Mutating a helical minibinder against a lipocalin-like protein

The target is a lipocalin-like domain-containing protein from Bacteroidales: MMKKCLCLIIYTIAFLSCTSKDGDWEPMEWEVDTSAYLKKDHIAVPESGGTYTLFCNNYATFWLSSVFEDGVQIETDSTVGSAAKGMWSSIEIRKNAMIVVISPNDGNLSRCLSVTPTAGDVFSSFIFNQKEKEN

The starting design is a 92-residue minibinder: NSEAEFQSLKRRHELLLENLKILIVKIKQSDKEDRKELLAQAERVKKRLQILYNQLVKIHRAGGDYAEQFEVIKERHQKRLAKYKEKLKKFQ

Backbone model:
């Protein structure tokens, strides 16, 4: 009787310690205001462009680790990575929201915006594929 | 294989050092309410950096032609991480 009670107490303490999230990696969890467009980490963008707001539900702050327009790196603002402005896109982070603005594509080639946000020890990847203008 | 693993760990270690640098800037600019969460994020990044470094040490000790690259990683880990830890003490 006493051995079983002691084992339960020890197991409970060990279980609580094992559920401690020291060094735990929770993936960034996202909701999109236009969830019908999001297919995993890819968003299809019409030639007319659009504004896409992505909410991170489990990290209070995050920043831009990298931004690429057709493989060309776009410099993030300042030392904190809260915004980026490219030739045809812009990204701004406000609290838990990442706001991506993509201008109309007046060209005859499709184009791609690649965005990698981070909360420090975790990263996400979003790819916006924009159609070309039809003739 | 050990080459692909080494390069992956090296890249992640570099990214996390940069993220720790960014977290320090964010902490300096934060008010007291936001600072608590940012310090927790920095603590997780520091722990992850140590885990990655230990994995890189293991691959280095197992052999392979990584000596020059490993010395760069080691210096970054010892000097840059120590520098960032000192900066973080100001906000405890």
């Amino acid at each position: 009787m006493m051995k079983k009670c002691l084992c339960l107490i020890i197991y409970t303490i060990a279980f609580l310690s094992c559920t401690s999230k020291d060094g735990d990696w929770e993936p960034m969890e996202w909701e999109v205001d236009t969830s019908a467009y999001l297919k995993k980490d890819h968003i299809a963008v019409p030639e007319s462009g659009g504004t896409y707001t992505l909410f991170c539900n489990n990290y209070a702050t995050f920043w831009l680790s990298s931004v690429f327009e057709d493989g060309v790196q776009i410099e993030t603002d300042s030392t904190v990575g809260s915004a980026a402005k490219g030739m045809w896109s812009s990204i701004e982070i406000r609290k838990n929201a990442m706001i991506v603005v993509i201008s109309p594509n007046d060209g005859n080639l499709s184009r791609c915006l690649s965005v990698t946000p981070t909360a420090g020890d975790v990263f996400s990847s979003f790819i916006f594929n924009q159609k070309e203008k039809e003739n | 294989n050990s080459e692909a693993e080494f390069q992956s760990l090296k890249r992640r270690h570099e990214l996390l050092l940069e993220n720790l640098k960014i977290l320090i800037v964010k902490i300096k600019q934060s008010d007291k309410e936001d600072r608590k969460e940012l310090l927790a994020q920095a603590e997780r990044v520091k722990k992850r950096l140590q885990i990655l470094y230990n994995q890189l040490v293991k691959i280095h000790r197992a052999g392979g032609d990584y000596a020059e690259q490993f010395e760069v990683i080691k210096e970054r880990h010892q000097k840059r991480l120590a520098k960032y830890k000192e900066k973080l003490k100001k906000f405890q």

In helix 1 of the binder, Leu15 and Leu16 touch target Phe123, while Ile22, Leu23 and Lys26 surround target Trp63. Asn19 hydrogen-bonds to target Trp63, Thr118 and the Gly120 backbone. Helix 2 lies along the target loop spanning Ala119 to Asp121. Every structure and binding effect here comes from computation, with nothing measured.

All mutations are in the binder. Each mutant is made from, and compared with, the baseline, meaning the best design so far.

1. Problem: What does p.Leu23Asp/p.Gln41Arg do to the starting design? Solution: The modelled interaction gets much weaker, with no reliable binding pose. Leu23 lies against target Trp63, and Gln41 hydrogen-bonds to the target Ala119 backbone. A carboxylate probably suits the aromatic ring poorly, though the longer, charged arginine may contribute.

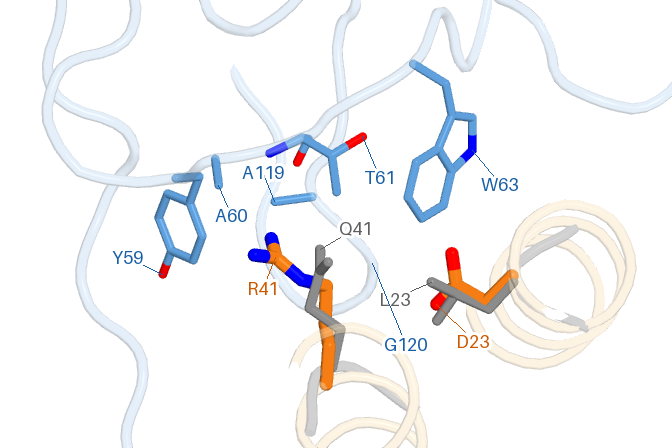
Close-up of p.Leu23Asp/p.Gln41Arg overlaid on the baseline pose near target Trp63 and Ala119, with old side chains gray, new ones orange and target residues blue. Here and below, any dashes link polar atoms that lie close in one sampled model; the discussion ignores those that don't recur across predictions.

2. Problem: How does p.Asn19His/p.Arg44His fare? Solution: Predicted affinity decreases sharply, and the binder's placement becomes uncertain. The mutant gives up both the small amide at the centre of Asn19's hydrogen bonds and the arginine that forms a salt bridge with target Asp121. Histidine, bulkier than one and shorter than the other, may replace neither.

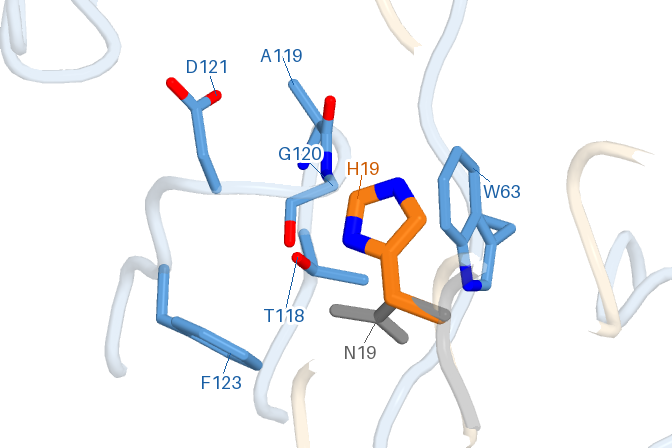
p.Asn19His overlaid on the baseline pose, beside target Trp63, Thr118 and Gly120.

3. Problem: What follows from p.Ile22Val/p.Leu23Asn in helix 1? Solution: This mutant is expected to be a far weaker binder, and it has no dependable pose. Both original residues cover target Trp63, with Ile22 also reaching target Val80. Shortening one and making the other polar plausibly erodes this hydrophobic patch.

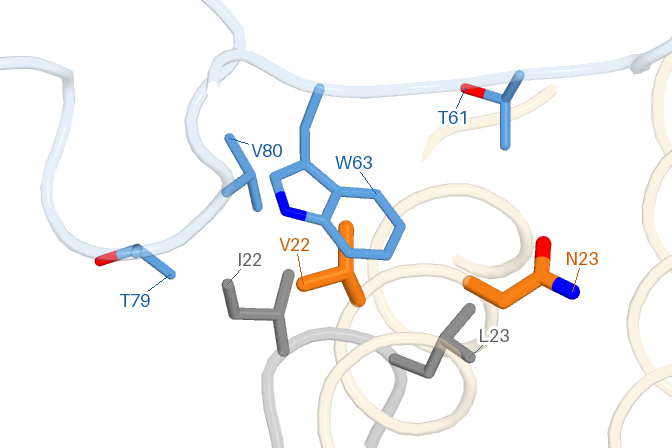
p.Ile22Val/p.Leu23Asn near target Trp63 and Val80.

4. Problem: What is the effect of p.Leu9Ala/p.Leu15Ile? Solution: Predicted affinity increases, and the mutant becomes the baseline. Position 9 makes no lasting target contact as either residue. Ile15 touches target Phe123 just as leucine does, so its branching may fit the ring better, but the contacts do not explain the gain.

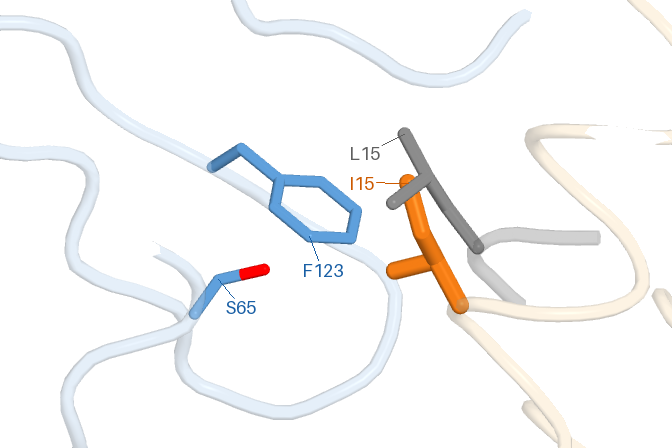
p.Leu15Ile beside target Ser65 and Phe123.

5. Problem: How does p.Arg12Ile/p.Asn19Val compare with the baseline? Solution: It is predicted to be severely damaging, leaving the bound arrangement unresolved. Arg12 has no persistent target contact in this baseline. Valine cannot supply the side-chain hydrogen bonds of Asn19, which makes it the likelier cause.

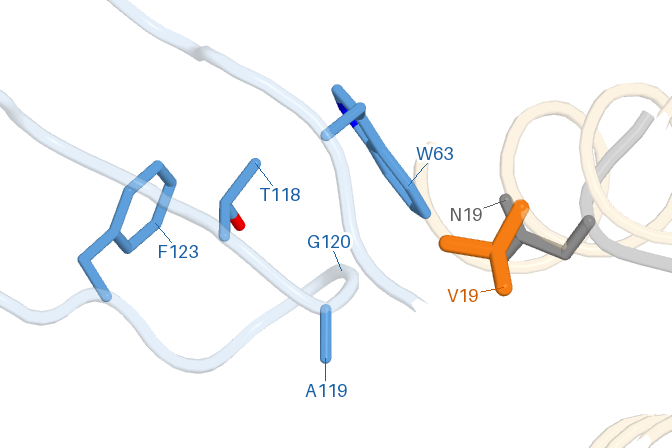
p.Asn19Val among target Trp63, Thr118 and Gly120.

6. Problem: What happens with p.Lys26Leu/p.Asp34Glu? Solution: The modelled interaction gets stronger, and both mutations are carried forward. Lys26 hydrogen-bonds to target Thr61 and leans on target Trp63. Leucine trades that bond for nonpolar contact with target Thr61, Trp63 and Val80, probably extending the hydrophobic patch. Position 34 stays off the interface, and Arg44 loses a contact with target Trp25.

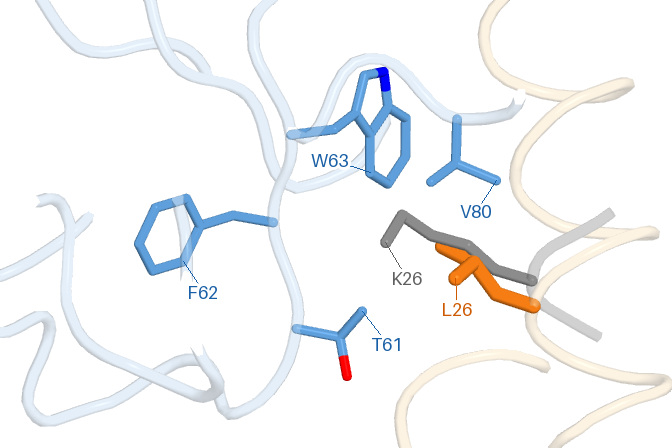
p.Lys26Leu beside target Thr61, Trp63 and Val80.

7. Problem: What comes of p.Glu14Gln/p.Glu18Lys/p.Asp31Asn/p.Ala82Gly? Solution: The combination is predicted to be advantageous and becomes the baseline. None of these positions, in helix 1, a loop and helix 3, holds a target contact before or after. Removing negative charge might help near an acidic target, but that is conjecture.

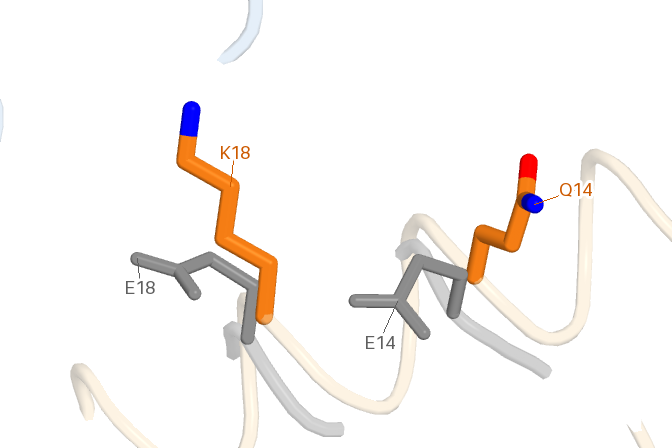
p.Glu14Gln/p.Glu18Lys, with no target residue close enough to draw.

8. Problem: How does helix 2 respond to p.Glu37Ile/p.Gln41Tyr? Solution: Predicted affinity decreases, so the baseline stands. Glu37 touches target Tyr59 and Ala60 and hydrogen-bonds to the backbone of target Ala60 and Thr61; isoleucine keeps only the Ala60 contact. Tyr41 abandons glutamine's contacts with target Ala119 and the Asp121 backbone for target Tyr59 and the Ala60 backbone. The exchange apparently fails to repay the lost bonds.

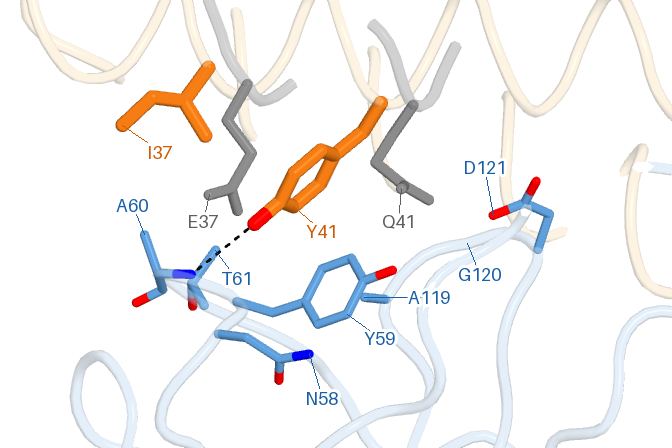
p.Glu37Ile/p.Gln41Tyr near target Tyr59, Ala60, Ala119 and Asp121.

9. Problem: What does p.Leu16Phe/p.Asn19Gln do? Solution: The mutant is expected to be a much weaker binder. Gln19 keeps the bond to the target Gly120 backbone but hydrogen-bonds to target Thr118 instead of Trp63. Phe16 adds contact with target Asp121, while Ile15 loses target Phe123. The two larger side chains may crowd a closely fitted site.

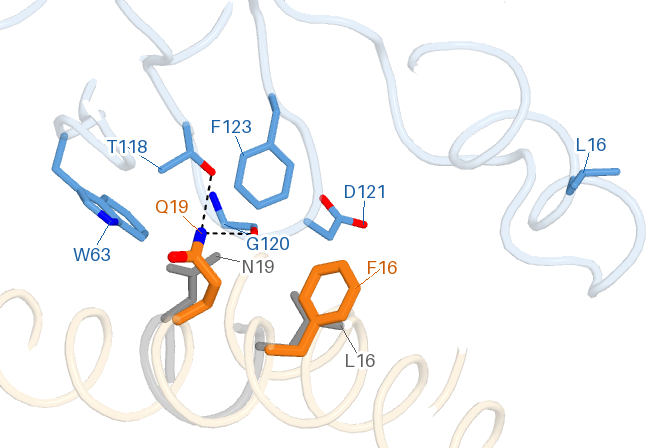
p.Leu16Phe/p.Asn19Gln near target Trp63, Thr118, Asp121 and Phe123.

10. Problem: What results from p.Ala9Leu/p.Leu26Lys/p.Glu34Asp/p.Arg61Lys? Solution: The modelled interaction gets weaker. Only position 26 touches the target, where lysine regains its hydrogen bond to target Thr61 but loses target Val80. Elsewhere, the salt bridge to target Asp121 passes from Arg48 to Arg44. The result fits mutant 6 in favoring leucine at 26, although neither isolates it.

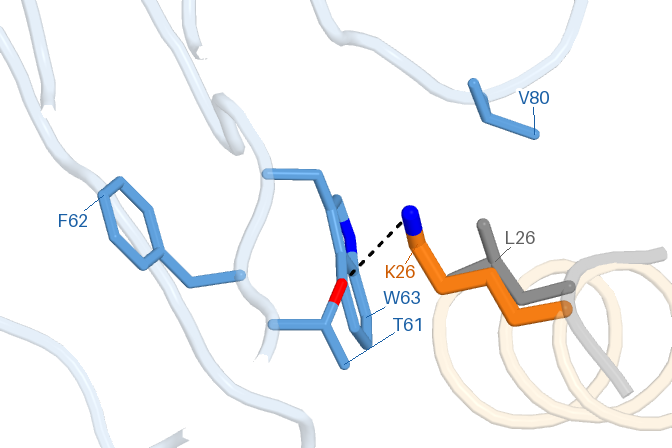
p.Leu26Lys beside target Thr61, Trp63 and Val80.

11. Problem: How does p.Asn19His/p.Glu37Lys/p.Gln41Met/p.Lys47Glu perform? Solution: Predicted affinity decreases steeply. His19 reaches target Ser65, Thr118 and Phe123 but lacks the hydrogen bond to target Trp63. Lys37 loses all of glutamate's contacts, and Met41 offers nonpolar contact in place of the bond to the target Asp121 backbone. Position 47 remains uninvolved. The particular hydrogen bonds lost seem to outweigh the new contacts.

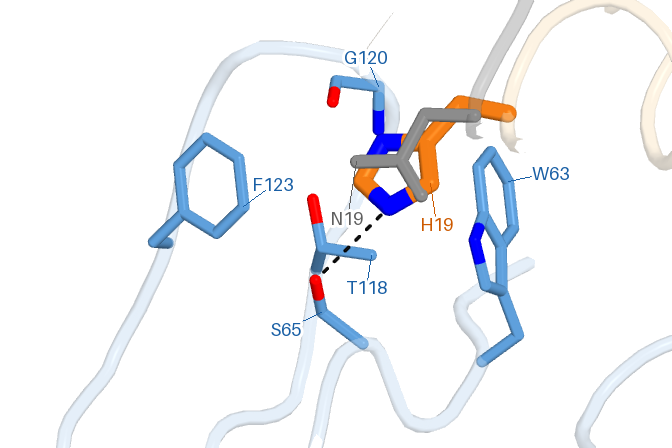
p.Asn19His among target Trp63, Ser65, Thr118 and Phe123.

12. Problem: What is the effect of p.Glu37Ser/p.Arg44Ile? Solution: The pair is predicted to be damaging. Ile44 still touches target Asp121, but serine appears too short to reach the target loop that Glu37 grips. Binder Leu38 and Gln41 also lose their contacts, suggesting that this part of helix 2 loosens, despite a new salt bridge between Arg12 and target Asp121.

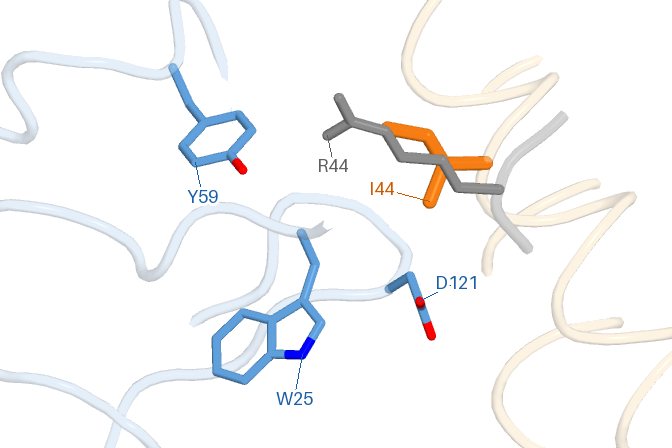
p.Arg44Ile near target Trp25, Tyr59 and Asp121.

13. Problem: Where does p.Ile15Leu/p.Leu26Ile/p.Arg44Ile/p.Ile51Met lead? Solution: The modelled interaction gets far weaker, and no trustworthy pose emerges. Leu15 and Ile44 each appear in earlier designs that do dock, and Ile51 lies outside the interface. Isoleucine's branching at 26 may fit target Trp63 and Val80 poorly, but the mutations could also act together.

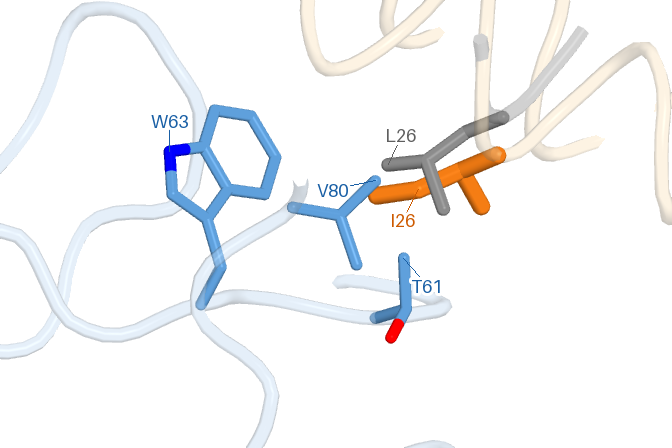
p.Leu26Ile beside target Thr61, Trp63 and Val80.

14. Problem: What happens with p.Leu23Asp/p.Leu38Val? Solution: Predicted affinity decreases greatly, and the model cannot place the binder with confidence. As in mutant 1, a charge replaces the leucine against target Trp63, which strengthens the suspicion that this site needs a hydrophobic residue. Valine may also fall short of target Thr61, which Leu38 touches.

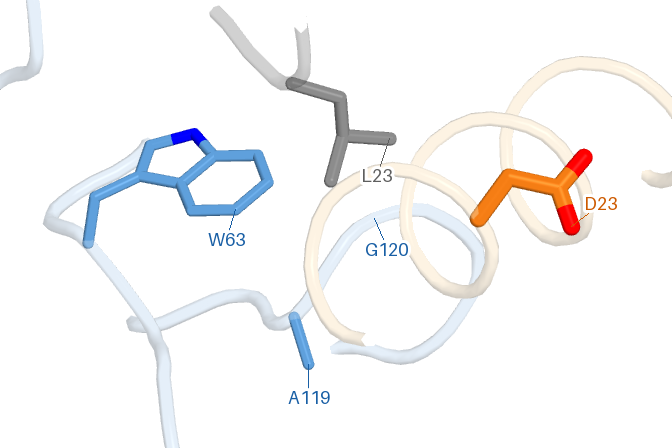
p.Leu23Asp overlaid on the baseline pose, near target Trp63 and Gly120.

15. Problem: How does p.Arg12Ile/p.Arg44Phe fare? Solution: It is expected to be a far weaker binder, without a settled pose. In this baseline, Arg12 rests against target Phe15 and Arg44 against target Asp121. Losing two long, positive side chains near that carboxylate may be costly. Since Asn19 is intact here, Ile12 may also contribute to the result of mutant 5.

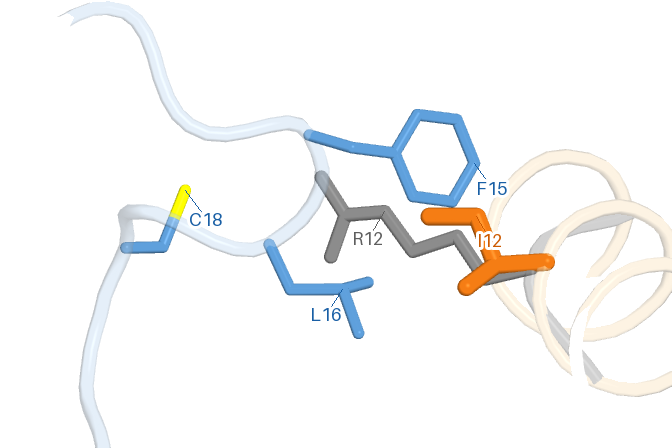
p.Arg12Ile overlaid on the baseline pose, near target Phe15, Leu16 and Cys18.

16. Problem: What does p.Leu23Ile/p.Leu38Phe do? Solution: The modelled interaction gets weaker. Ile23 still touches target Trp63, and Phe38 still touches target Thr61. However, Glu37 loses its bond to the target Thr61 backbone and Gln41 loses its contacts, even as Arg44 gains a salt bridge with target Asp121. The bulkier phenylalanine may displace its neighbors in helix 2.

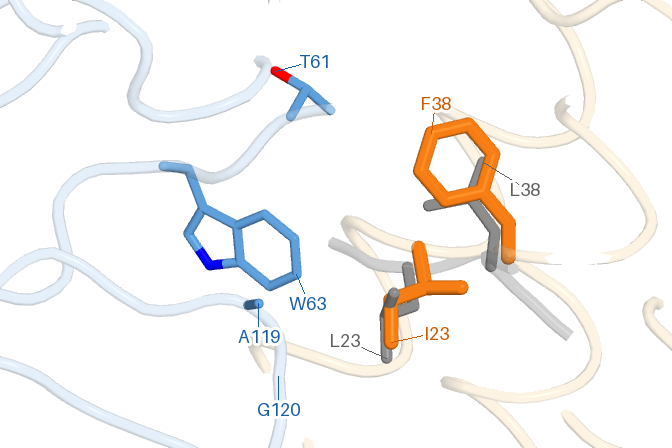
p.Leu23Ile/p.Leu38Phe near target Thr61, Trp63 and Ala119.

17. Problem: What follows from p.Arg44Tyr/p.Arg48Gln? Solution: The change is predicted to be highly damaging, and the docking is uncertain. Both arginines touch target Asp121; Arg48 also forms a salt bridge with it and hydrogen-bonds to target Ser20. Two neutral replacements leave neither position able to balance that negative charge, a plausible cause.

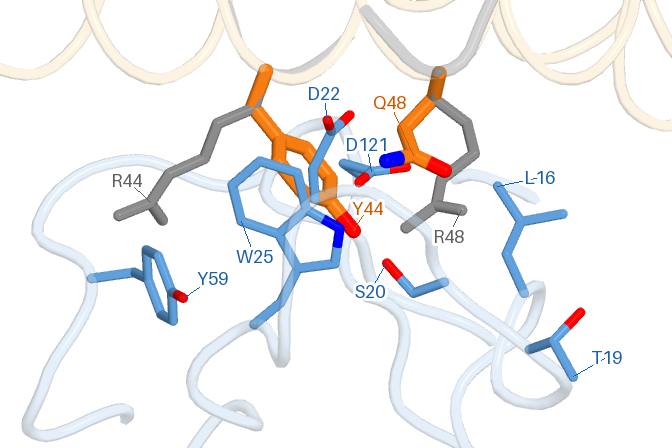
p.Arg44Tyr/p.Arg48Gln overlaid on the baseline pose, near target Ser20, Trp25 and Asp121.

18. Problem: How does p.Asn19Leu/p.Ile51Phe compare? Solution: Predicted affinity decreases drastically, with no convincing pose. Leucine is close to asparagine in shape but cannot make its side-chain hydrogen bonds to target Trp63 and the Gly120 backbone. Ile51 has no stable target contact, so position 19 is again the main suspect.

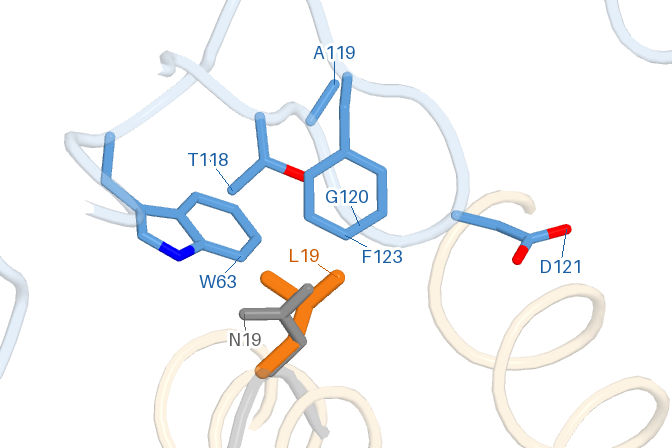
p.Asn19Leu overlaid on the baseline pose, among target Trp63, Thr118 and Gly120.

The best design overall is mutant 7, which also carries the mutations of mutants 4 and 6. It is expected to be a much stronger binder than the starting design, and its interface is modelled with confidence.

Its sequence is: NSEAEFQSAKRRHQILLKNLKILIVLIKQSNKEERKELLAQAERVKKRLQILYNQLVKIHRAGGDYAEQFEVIKERHQKRLGKYKEKLKKFQ

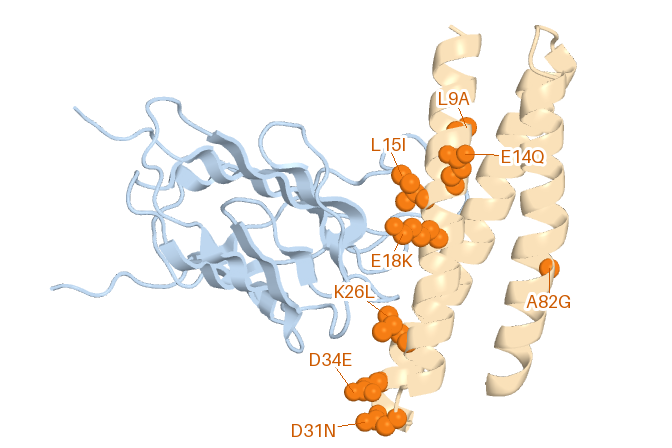
The whole final complex, with the target pale blue, the binder pale orange and side chains that differ from the start as orange spheres.

Because mutations always come in groups, the needs of individual positions remain inferences. In helix 1, the predictions favor asparagine at 19, bonded to target Trp63 and the Gly120 backbone; every mutant with a larger or nonpolar residue there fares far worse. Around it they favor aliphatic side chains: Ile22, Leu23 and Leu26 over target Trp63, and Ile15 and Leu16 against target Phe123. Arg12 beside target Phe15 also appears worth keeping.

In helix 2, they favor Glu37 and Gln41 for hydrogen bonds to the target's loop backbone, Leu38 against target Thr61, and Arg44 and Arg48 beside target Asp121. They argue against charged or polar residues at 23, extra bulk at 38, and exchanging these hydrogen bonds or positive charges for nonpolar contact.